Nanobody design against an HTH luxR-type domain-containing protein

The target is an HTH luxR-type domain-containing protein from Pseudomonas.

Target sequence: MYRSTTASIQPLPAQVSFQPQECKQPHAIKLTAREKEVLQWSAIGKSSWEIAQIVDCTEAGVNYHFCNIRRKFGVRSRWIAMVMALEQGLIQTP

Starting nanobody, numbered sequentially rather than by an antibody scheme: QVQLVESGGGLVQAGGSLRLSCAASGSIEHAILAGWYRQAPGKQRELVAAILLNLNIVYADSVKGRFTLSRDNAKNTVYLQMNSLKPEDTAVYYCNVRYSRSYWGQGTQVTVSS

Folding the sequences together gives this model.
């Protein structure tokens, strides 16, 4: 039932009759502060160019952060990565 | 609070089409995410399709090319056109609209017979 590896577990009161302890090696996704920042601006509709102005770096630098983010989530789409980050509680939105 | 009412589910033969609708009680134009998830028996709920605030639309790989998401802001409604349906598309489909928190519909059953 859950989509994240270690985000705050909000178990549905049902299903969780067990602590998932079979294999303790889920790869928890850790985003850097800059990666969270870039994702959060993107979630409220900013383009990579606008984000670059906001965080005072190049557009290429912003796109590099998205490349790392996609790699960390194992997905090809930055938008899928953003949805996963929202689902896992890794970023906040207003 | 935002209320979501799904409709359009049902039984359909493989290869057929269905159109799901999700009518929201308030504006959805500024939602961070509006779209559809699904859950088959014994499986985790998964993203099917969503439109983001920046207007990009995402699809699960399993439905790309067959499903089309659209939004009508004037009617506060999100649509999912499902074509070329397969038995593995059988699930309860849930509308999801997210602001600071997510709002969910009660779900509509889609059953695809072979």
């Amino acid at each position: 039932m859950y989509r994240s590896t270690t985000a705050s577990i909000q178990p549905l009161p049902a299903q969780v009759s067990f602590q998932p302890q079979e294999c303790k090696q889920p790869h928890a996704i850790k985003l850097t502060a800059r990666e969270k920042e870039v994702l959060q601006w993107s979630a409220i509709g900013k383009s990579s160019w606008e984000i670059a102005q906001i965080v005072d770096c190049t557009e290429a630098g912003v796109n590099y952060h998205f490349c790392n983010i996609r790699r960390k989530f194992g997905v090809r789409s930055r938008w899928i990565a953003m949805v996963m980050a929202l689902e896992q509680g890794l970023i906040q939105t207003p | 609070q935002v209320q979501l009412v799904e409709s359009g589910g049902g039984l359909v033969q493989a290869g057929g089409s269905l159109r799901l609708s999700c009518a929201a009680s308030g504006s959805i134009e500024h939602a961070i995410l509006a779209g559809w998830y699904r859950q088959a028996p014994g499986k985790q709920r998964e993203l099917v399709a969503a439109i983001l605030l920046n207007l990009n639309i995402v699809y699960a790989d399993s439905v790309k090319g067959r499903f089309t998401l659209s939004r009508d802001n004037a009617k506060n409604t999100v649509y999912l056109q499902m074509n070329s349906l397969k038995p593995e598309d059988t699930a309860v489909y849930y509308c999801n609209v997210r602001y600071s928190r997510s709002y969910w519909g009660q779900g509509t059953q889609v059953t695809v017979s072979s």

All structures and binding effects described here are computed, not measured.

1. The first mutant combines L55G, Y99L and S102A. Binder Tyr99 makes a backbone hydrogen bond to target Thr93, while binder Leu55 and Ser102 have no lasting contact. Predicted affinity comes out behind the starting design, which is kept. The binder shifts and its Leu99 only grazes target Thr93. Losing that bond may matter, but no change is isolated.

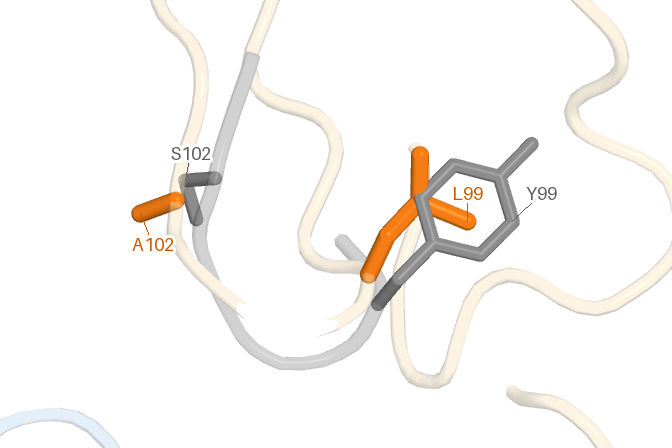
Y99L and S102A are shown with old side chains gray and new ones orange; target residues, blue in close-ups, are too distant to appear. Only one of the repeated predictions is pictured each time, with dashes for its possible hydrogen bonds; only those that persist from model to model count as bonds in the text.

2. Next come L33Y, L53Y and S100L. Binder Leu33 rests on target Val83, Leu53 on target Ile44, and Ser100 brushes target Thr93 and Pro94. The prediction flags a large affinity loss, so the starting design stays. No reliable pose emerges, leaving no contacts to explain the loss.

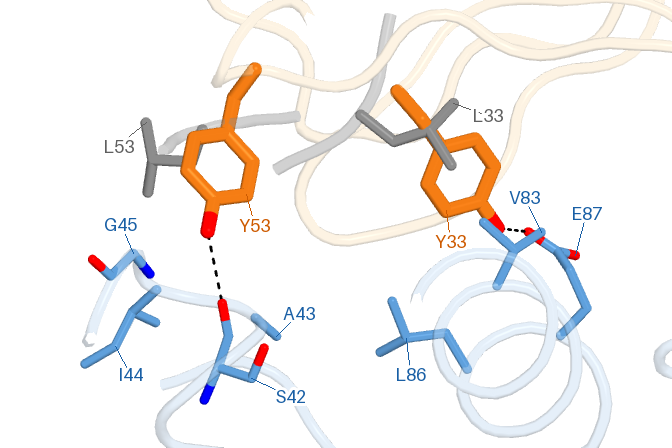
L53Y and L33Y are shown with target Ile44, Val83, Leu86 and Glu87.

3. This mutant carries I32V, L33Y, L52F and Y99L. Binder Ile32 and Tyr99 contact target Thr93, Leu33 meets target Val83, and Leu52 lies against target Trp79 and Met82. The computed verdict is beneficial, and all four changes are carried forward. In a shifted pose, binder Val32 meets target Ala43, Phe52 adds target Val83, and Tyr33 adds target Leu86 and a hydrogen bond to Glu87. Binder Leu99 keeps the backbone bond. Target Glu87 leaves binder Tyr37 and forms a salt bridge with binder Arg98, which also hydrogen-bonds to target Thr93 and the Leu86 backbone. The aromatic rings plausibly cover the target's hydrophobic helix face better than leucines, though no single change can be credited.

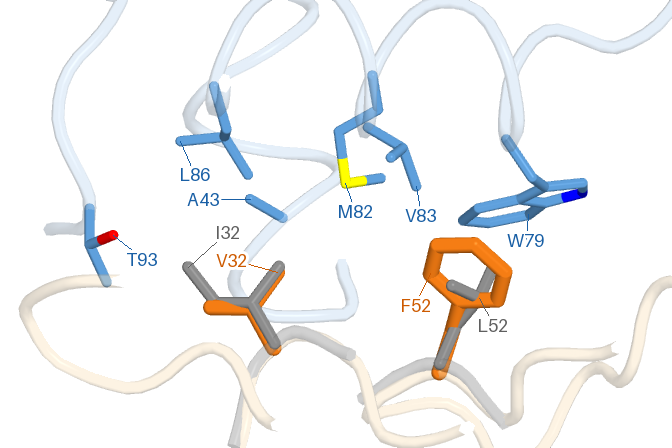
L52F and I32V are shown with target Ala43, Trp79, Met82 and Val83, the old binder laid onto the new pose.

4. E29A removes a charge from the binder's CDR1, where Glu29 has no stable target partner. Predicted binding hardly moves, and the change is not kept. The pose shifts, but Ala29 also finds no partner, suggesting that this side chain matters little.

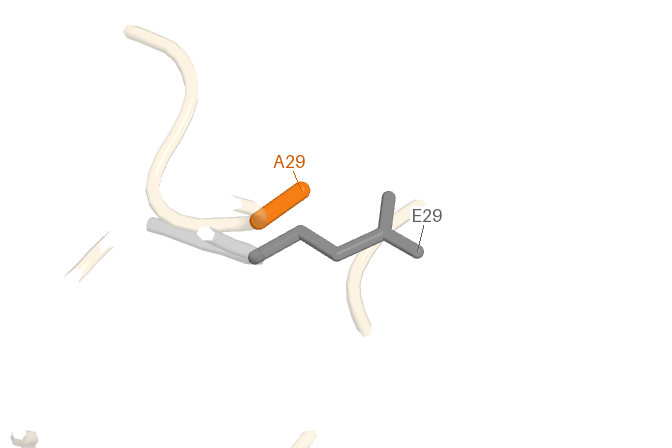
E29A is shown with no target residue near enough to draw.

5. Y33L and F52L restore two leucines, alongside N56Q and R98Y. Binder Tyr33, Phe52 and Asn56 line the target helix from Trp79 to Glu87, and binder Arg98 bonds to target Leu86, Glu87 and Thr93. The set is predicted to strongly disfavor complex formation and is dropped. Binder Gln56 still touches target Trp79, but the leucines cover less of the helix and Tyr98 offers only packing. Hydrogen bonds from binder Leu99 to target Thr93 and binder Ser102 to target Glu87 also vanish. Thinner packing and lost polar contacts may both contribute.

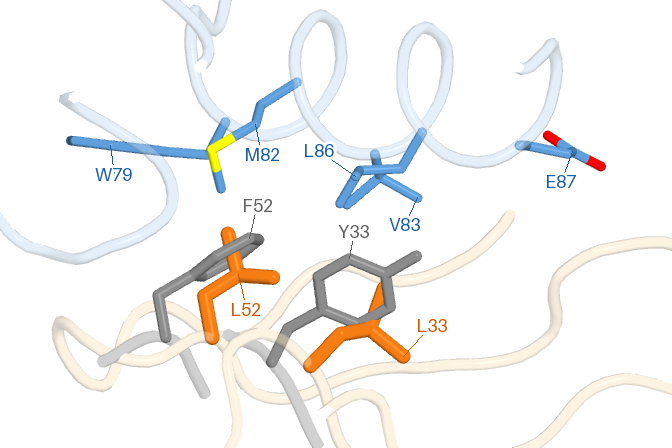
F52L and Y33L are shown with target Trp79, Met82, Val83, Leu86 and Glu87.

6. V32T, F52L and S100M alter binder residues that respectively touch target Ala43, cover target Trp79, Met82 and Val83, and skim target Thr93. Given these changes, the binder is expected to bind far worse, and none is kept. Binder Thr32 makes only glancing contact, Leu52 misses target Val83, and backbone hydrogen bonds with target Leu86 and Thr93 disappear as the pose shifts. A poorer hydrophobic fit is a reasonable inference.

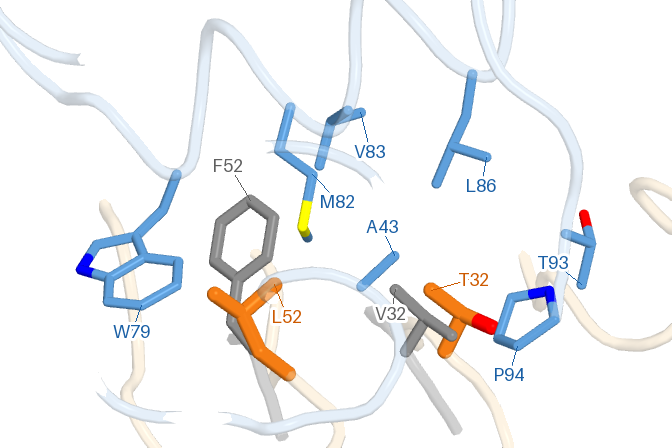
F52L and V32T are shown with target Ala43, Trp79, Met82 and Val83.

7. This mutant combines V32I, L53I, N54Q and R98L. Binder Val32, Leu53 and Asn54 touch target Ala43, Ile44 and Trp79 respectively, and Arg98 pairs with target Glu87. Modelled affinity falls far behind the best design so far, which stands. Binder Gln54 gains hydrogen bonds to the target backbone at Ser42 and Lys46, but binder Ile53 only grazes target Ile44. Target Glu87 regains binder Tyr37 while losing its salt bridge and its bonds to binder Tyr33 and Ser102. The gains apparently cannot offset the losses.

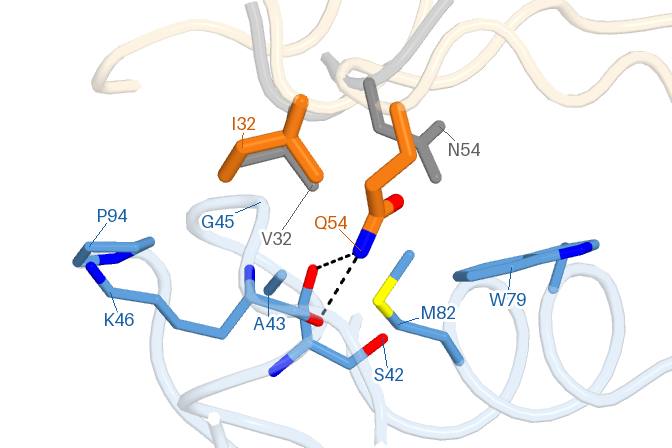
N54Q and V32I are shown with target Ser42, Ala43, Lys46, Trp79 and Pro94.

8. N56Y, R98Y and S100H replace binder Asn56 on target Trp79, Arg98 at target Leu86, Glu87 and Thr93, and Ser100 near target Thr93. A large affinity loss is predicted, and the mutant is set aside. Its placement is uncertain, so crowding by the new rings and loss of the salt bridge are only guesses.

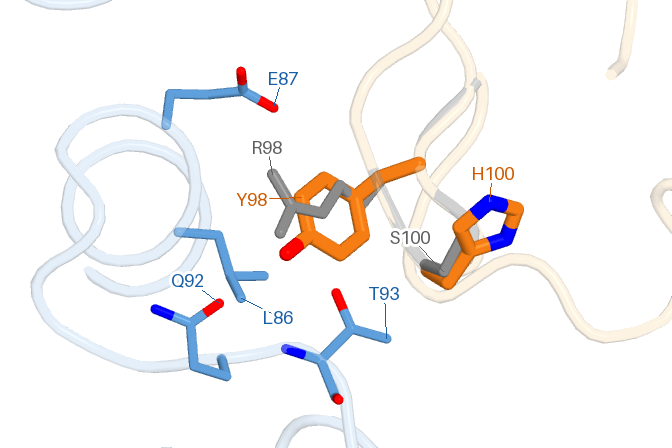
R98Y and S100H are laid onto the earlier pose beside target Leu86, Glu87, Gln92 and Thr93.

9. F52L returns with S100T and S102K. Binder Phe52 covers target Trp79, Met82 and Val83, Ser100 brushes target Thr93, and Ser102 hydrogen-bonds to target Glu87. The computed verdict is strongly detrimental, and nothing is kept. There is no dependable pose to explain it, although every mutant containing F52L has fared badly.

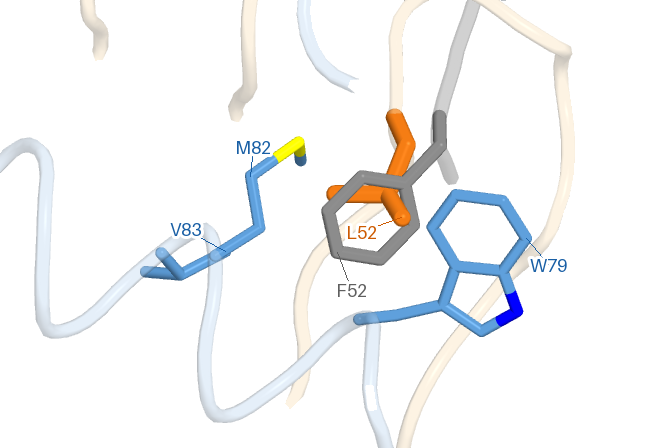
F52L is shown with target Trp79, Met82 and Val83.

10. N54P puts proline in the binder's CDR2, where Asn54 leans on target Trp79. Predicted binding stays about level, and the best design so far is unchanged. Binder Pro54 meets target Gly45 instead and Val32 gains target Thr93, while Arg98 loses its hydrogen bonds to target Leu86 and Thr93. These effects may roughly cancel.

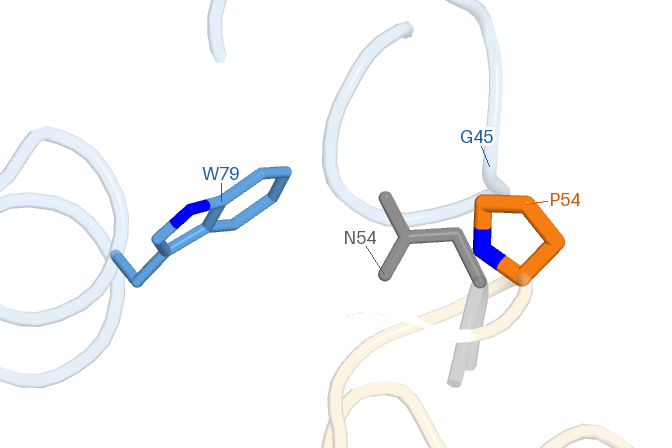
N54P is shown with target Gly45 and Trp79.

11. V32I, Y33L and R98W replace binder Val32, on target Ala43, and binder Tyr33 and Arg98, both at target Leu86 and Glu87. In the prediction they strongly disfavor complex formation, and they are dropped. Binder Trp98 lies against target Leu86 and Thr93, and Leu33 reaches only target Val83. Target Glu87 gains binder Tyr37 but loses its bonds to binder positions 33, 98 and 102. Reduced coverage of this end of the helix may be responsible.

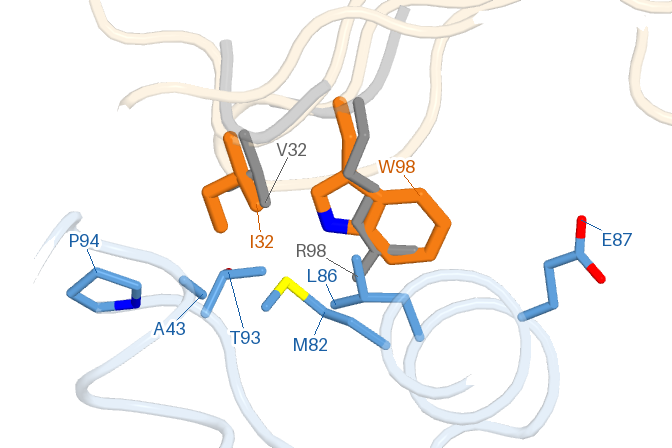
V32I and R98W are shown with target Ala43, Leu86, Glu87 and Thr93.

12. N54P and R98W now come with S102A. Binder Asn54 touches target Trp79, while binder Arg98 and Ser102 both bond to target Glu87. With these changes the binder is expected to bind better, and all three are carried forward. In the shifted pose, binder Pro54 meets target Gly45, Val32 gains target Thr93, and Trp98 rests on target Leu86 and Glu87. Binder Ala102 has no stable contact, and Tyr33 keeps its packing but loses its hydrogen bond. Broad aromatic packing can apparently replace polar bonds to target Glu87. The contrast with mutant 11 suggests that binder Trp98 depends on its neighbors, perhaps Tyr33.

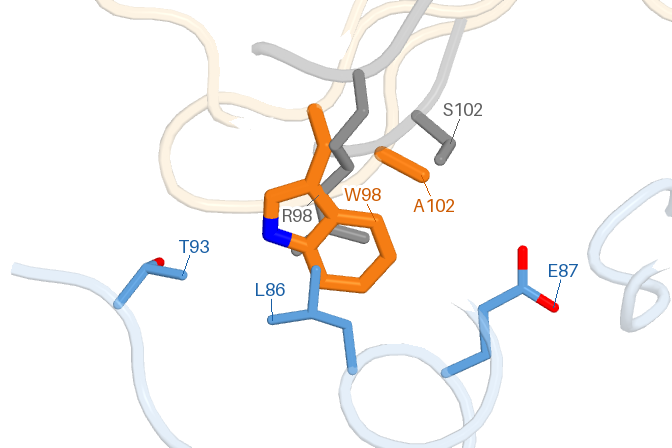
R98W and S102A are shown with target Leu86, Glu87 and Thr93.

13. This mutant carries Y33F, P54L, N56D and S100M. Binder Tyr33 covers target Val83 and Leu86, Pro54 meets target Gly45, Asn56 meets target Trp79, and Ser100 skims target Thr93. Predicted affinity comes out far behind the best design so far, which stays. The complex cannot be modelled reliably, so the cause is unresolved.

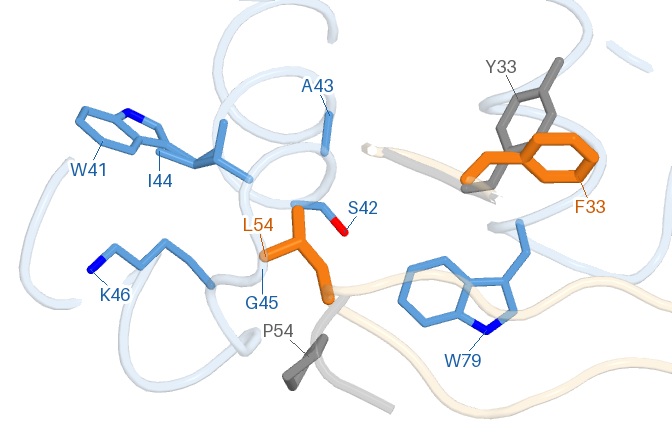
Y33F and P54L are laid onto the earlier pose with target Trp41 through Lys46 and Trp79.

14. Next are Y33K, N56W, V58E and S100N. Binder Val58 sits against target Trp79 and Ile80, and the other three residues have the contacts just described. The prediction flags a large affinity loss, and the set is discarded. No trustworthy pose results, though placing charges against hydrophobic target residues is a plausible cost.

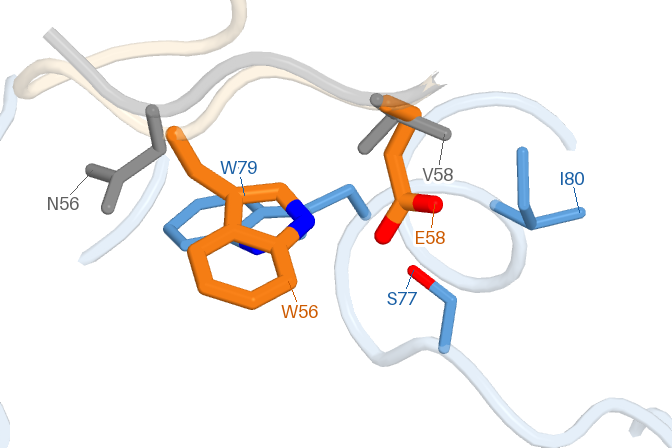
V58E and N56W are laid onto the earlier pose beside target Ser77, Trp79 and Ile80.

15. F52Y adds a hydroxyl to the binder ring that covers target Trp79, Met82 and Val83. The computed verdict is strongly detrimental, so binder Phe52 stays. No clear pose emerges, but here the change is isolated. The site probably lacks either room or a hydrogen-bond partner for the hydroxyl.

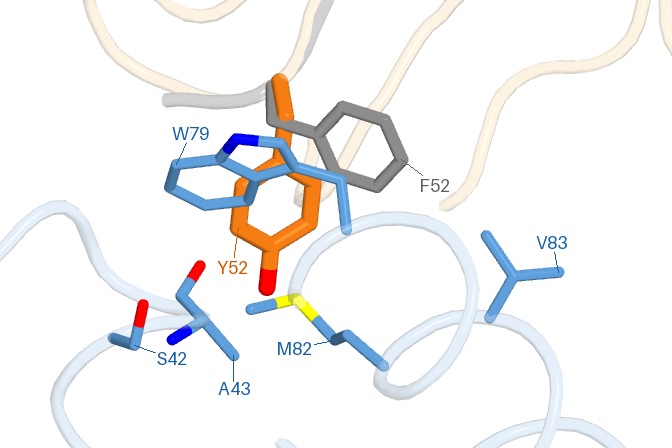
F52Y is laid onto the earlier pose among target Ser42, Ala43, Trp79, Met82 and Val83.

16. L55D puts a charge in the binder's CDR2, where Leu55 has no lasting target contact. It improves predicted binding and is kept. Asp55 has no steady partner either, so contacts do not explain the gain. Aspartate may suit an exposed loop position better than leucine.

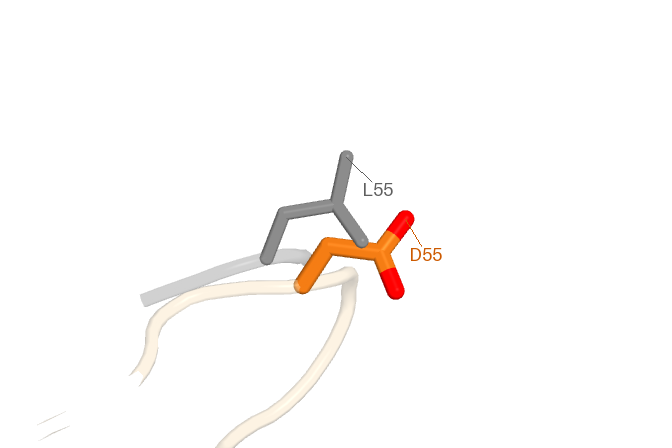
L55D is shown with no target residue near enough to draw.

The best design overall is mutant 16, which carries I32V, L33Y, L52F, N54P, L55D, R98W, Y99L and S102A. Its interface is confidently modelled, and it is predicted to bind far better than the start.

Final sequence: QVQLVESGGGLVQAGGSLRLSCAASGSIEHAVYAGWYRQAPGKQRELVAAIFLPDNIVYADSVKGRFTLSRDNAKNTVYLQMNSLKPEDTAVYYCNVWLSRAYWGQGTQVTVSS

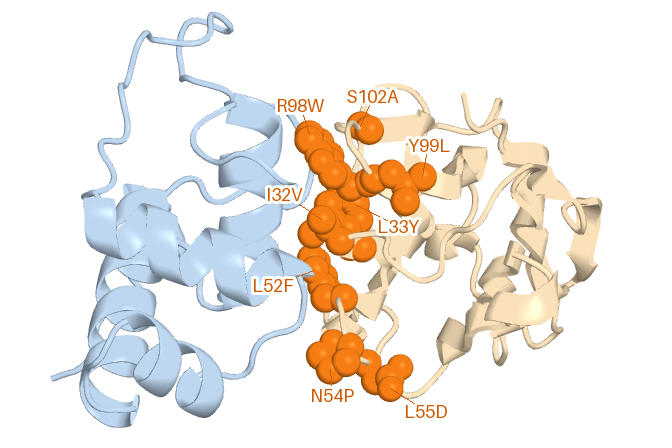
The final complex is shown with the target pale blue, the binder pale orange and side chains that differ from the start as orange spheres.

The predictions favor a binder that covers the target helix from Trp79 to Glu87 with aromatic side chains: Phe52 on target Trp79, Met82 and Val83, Tyr33 on target Val83 and Leu86, and Trp98 on target Leu86 and Glu87. Arginine also serves at binder position 98, through polar bonds. Binder Asn56 and Val58 provide compact side chains at target Trp79, and nonpolar Val32, Leu53 and Pro54 follow target Ala43, Ile44 and Gly45. Binder Leu99 makes a backbone hydrogen bond to target Thr93, and framework Asp61, never varied, forms a salt bridge with target Arg76. Away from the contacts, aspartate is favored over leucine at binder position 55.

The clearest thing to avoid is tyrosine at binder position 52. On the weaker evidence of combined changes, the predictions also disfavor leucine at binder positions 33 or 52, charges at 33 or 58, tyrosine or leucine at 98, and replacing Leu53, Asn56 or Ser100.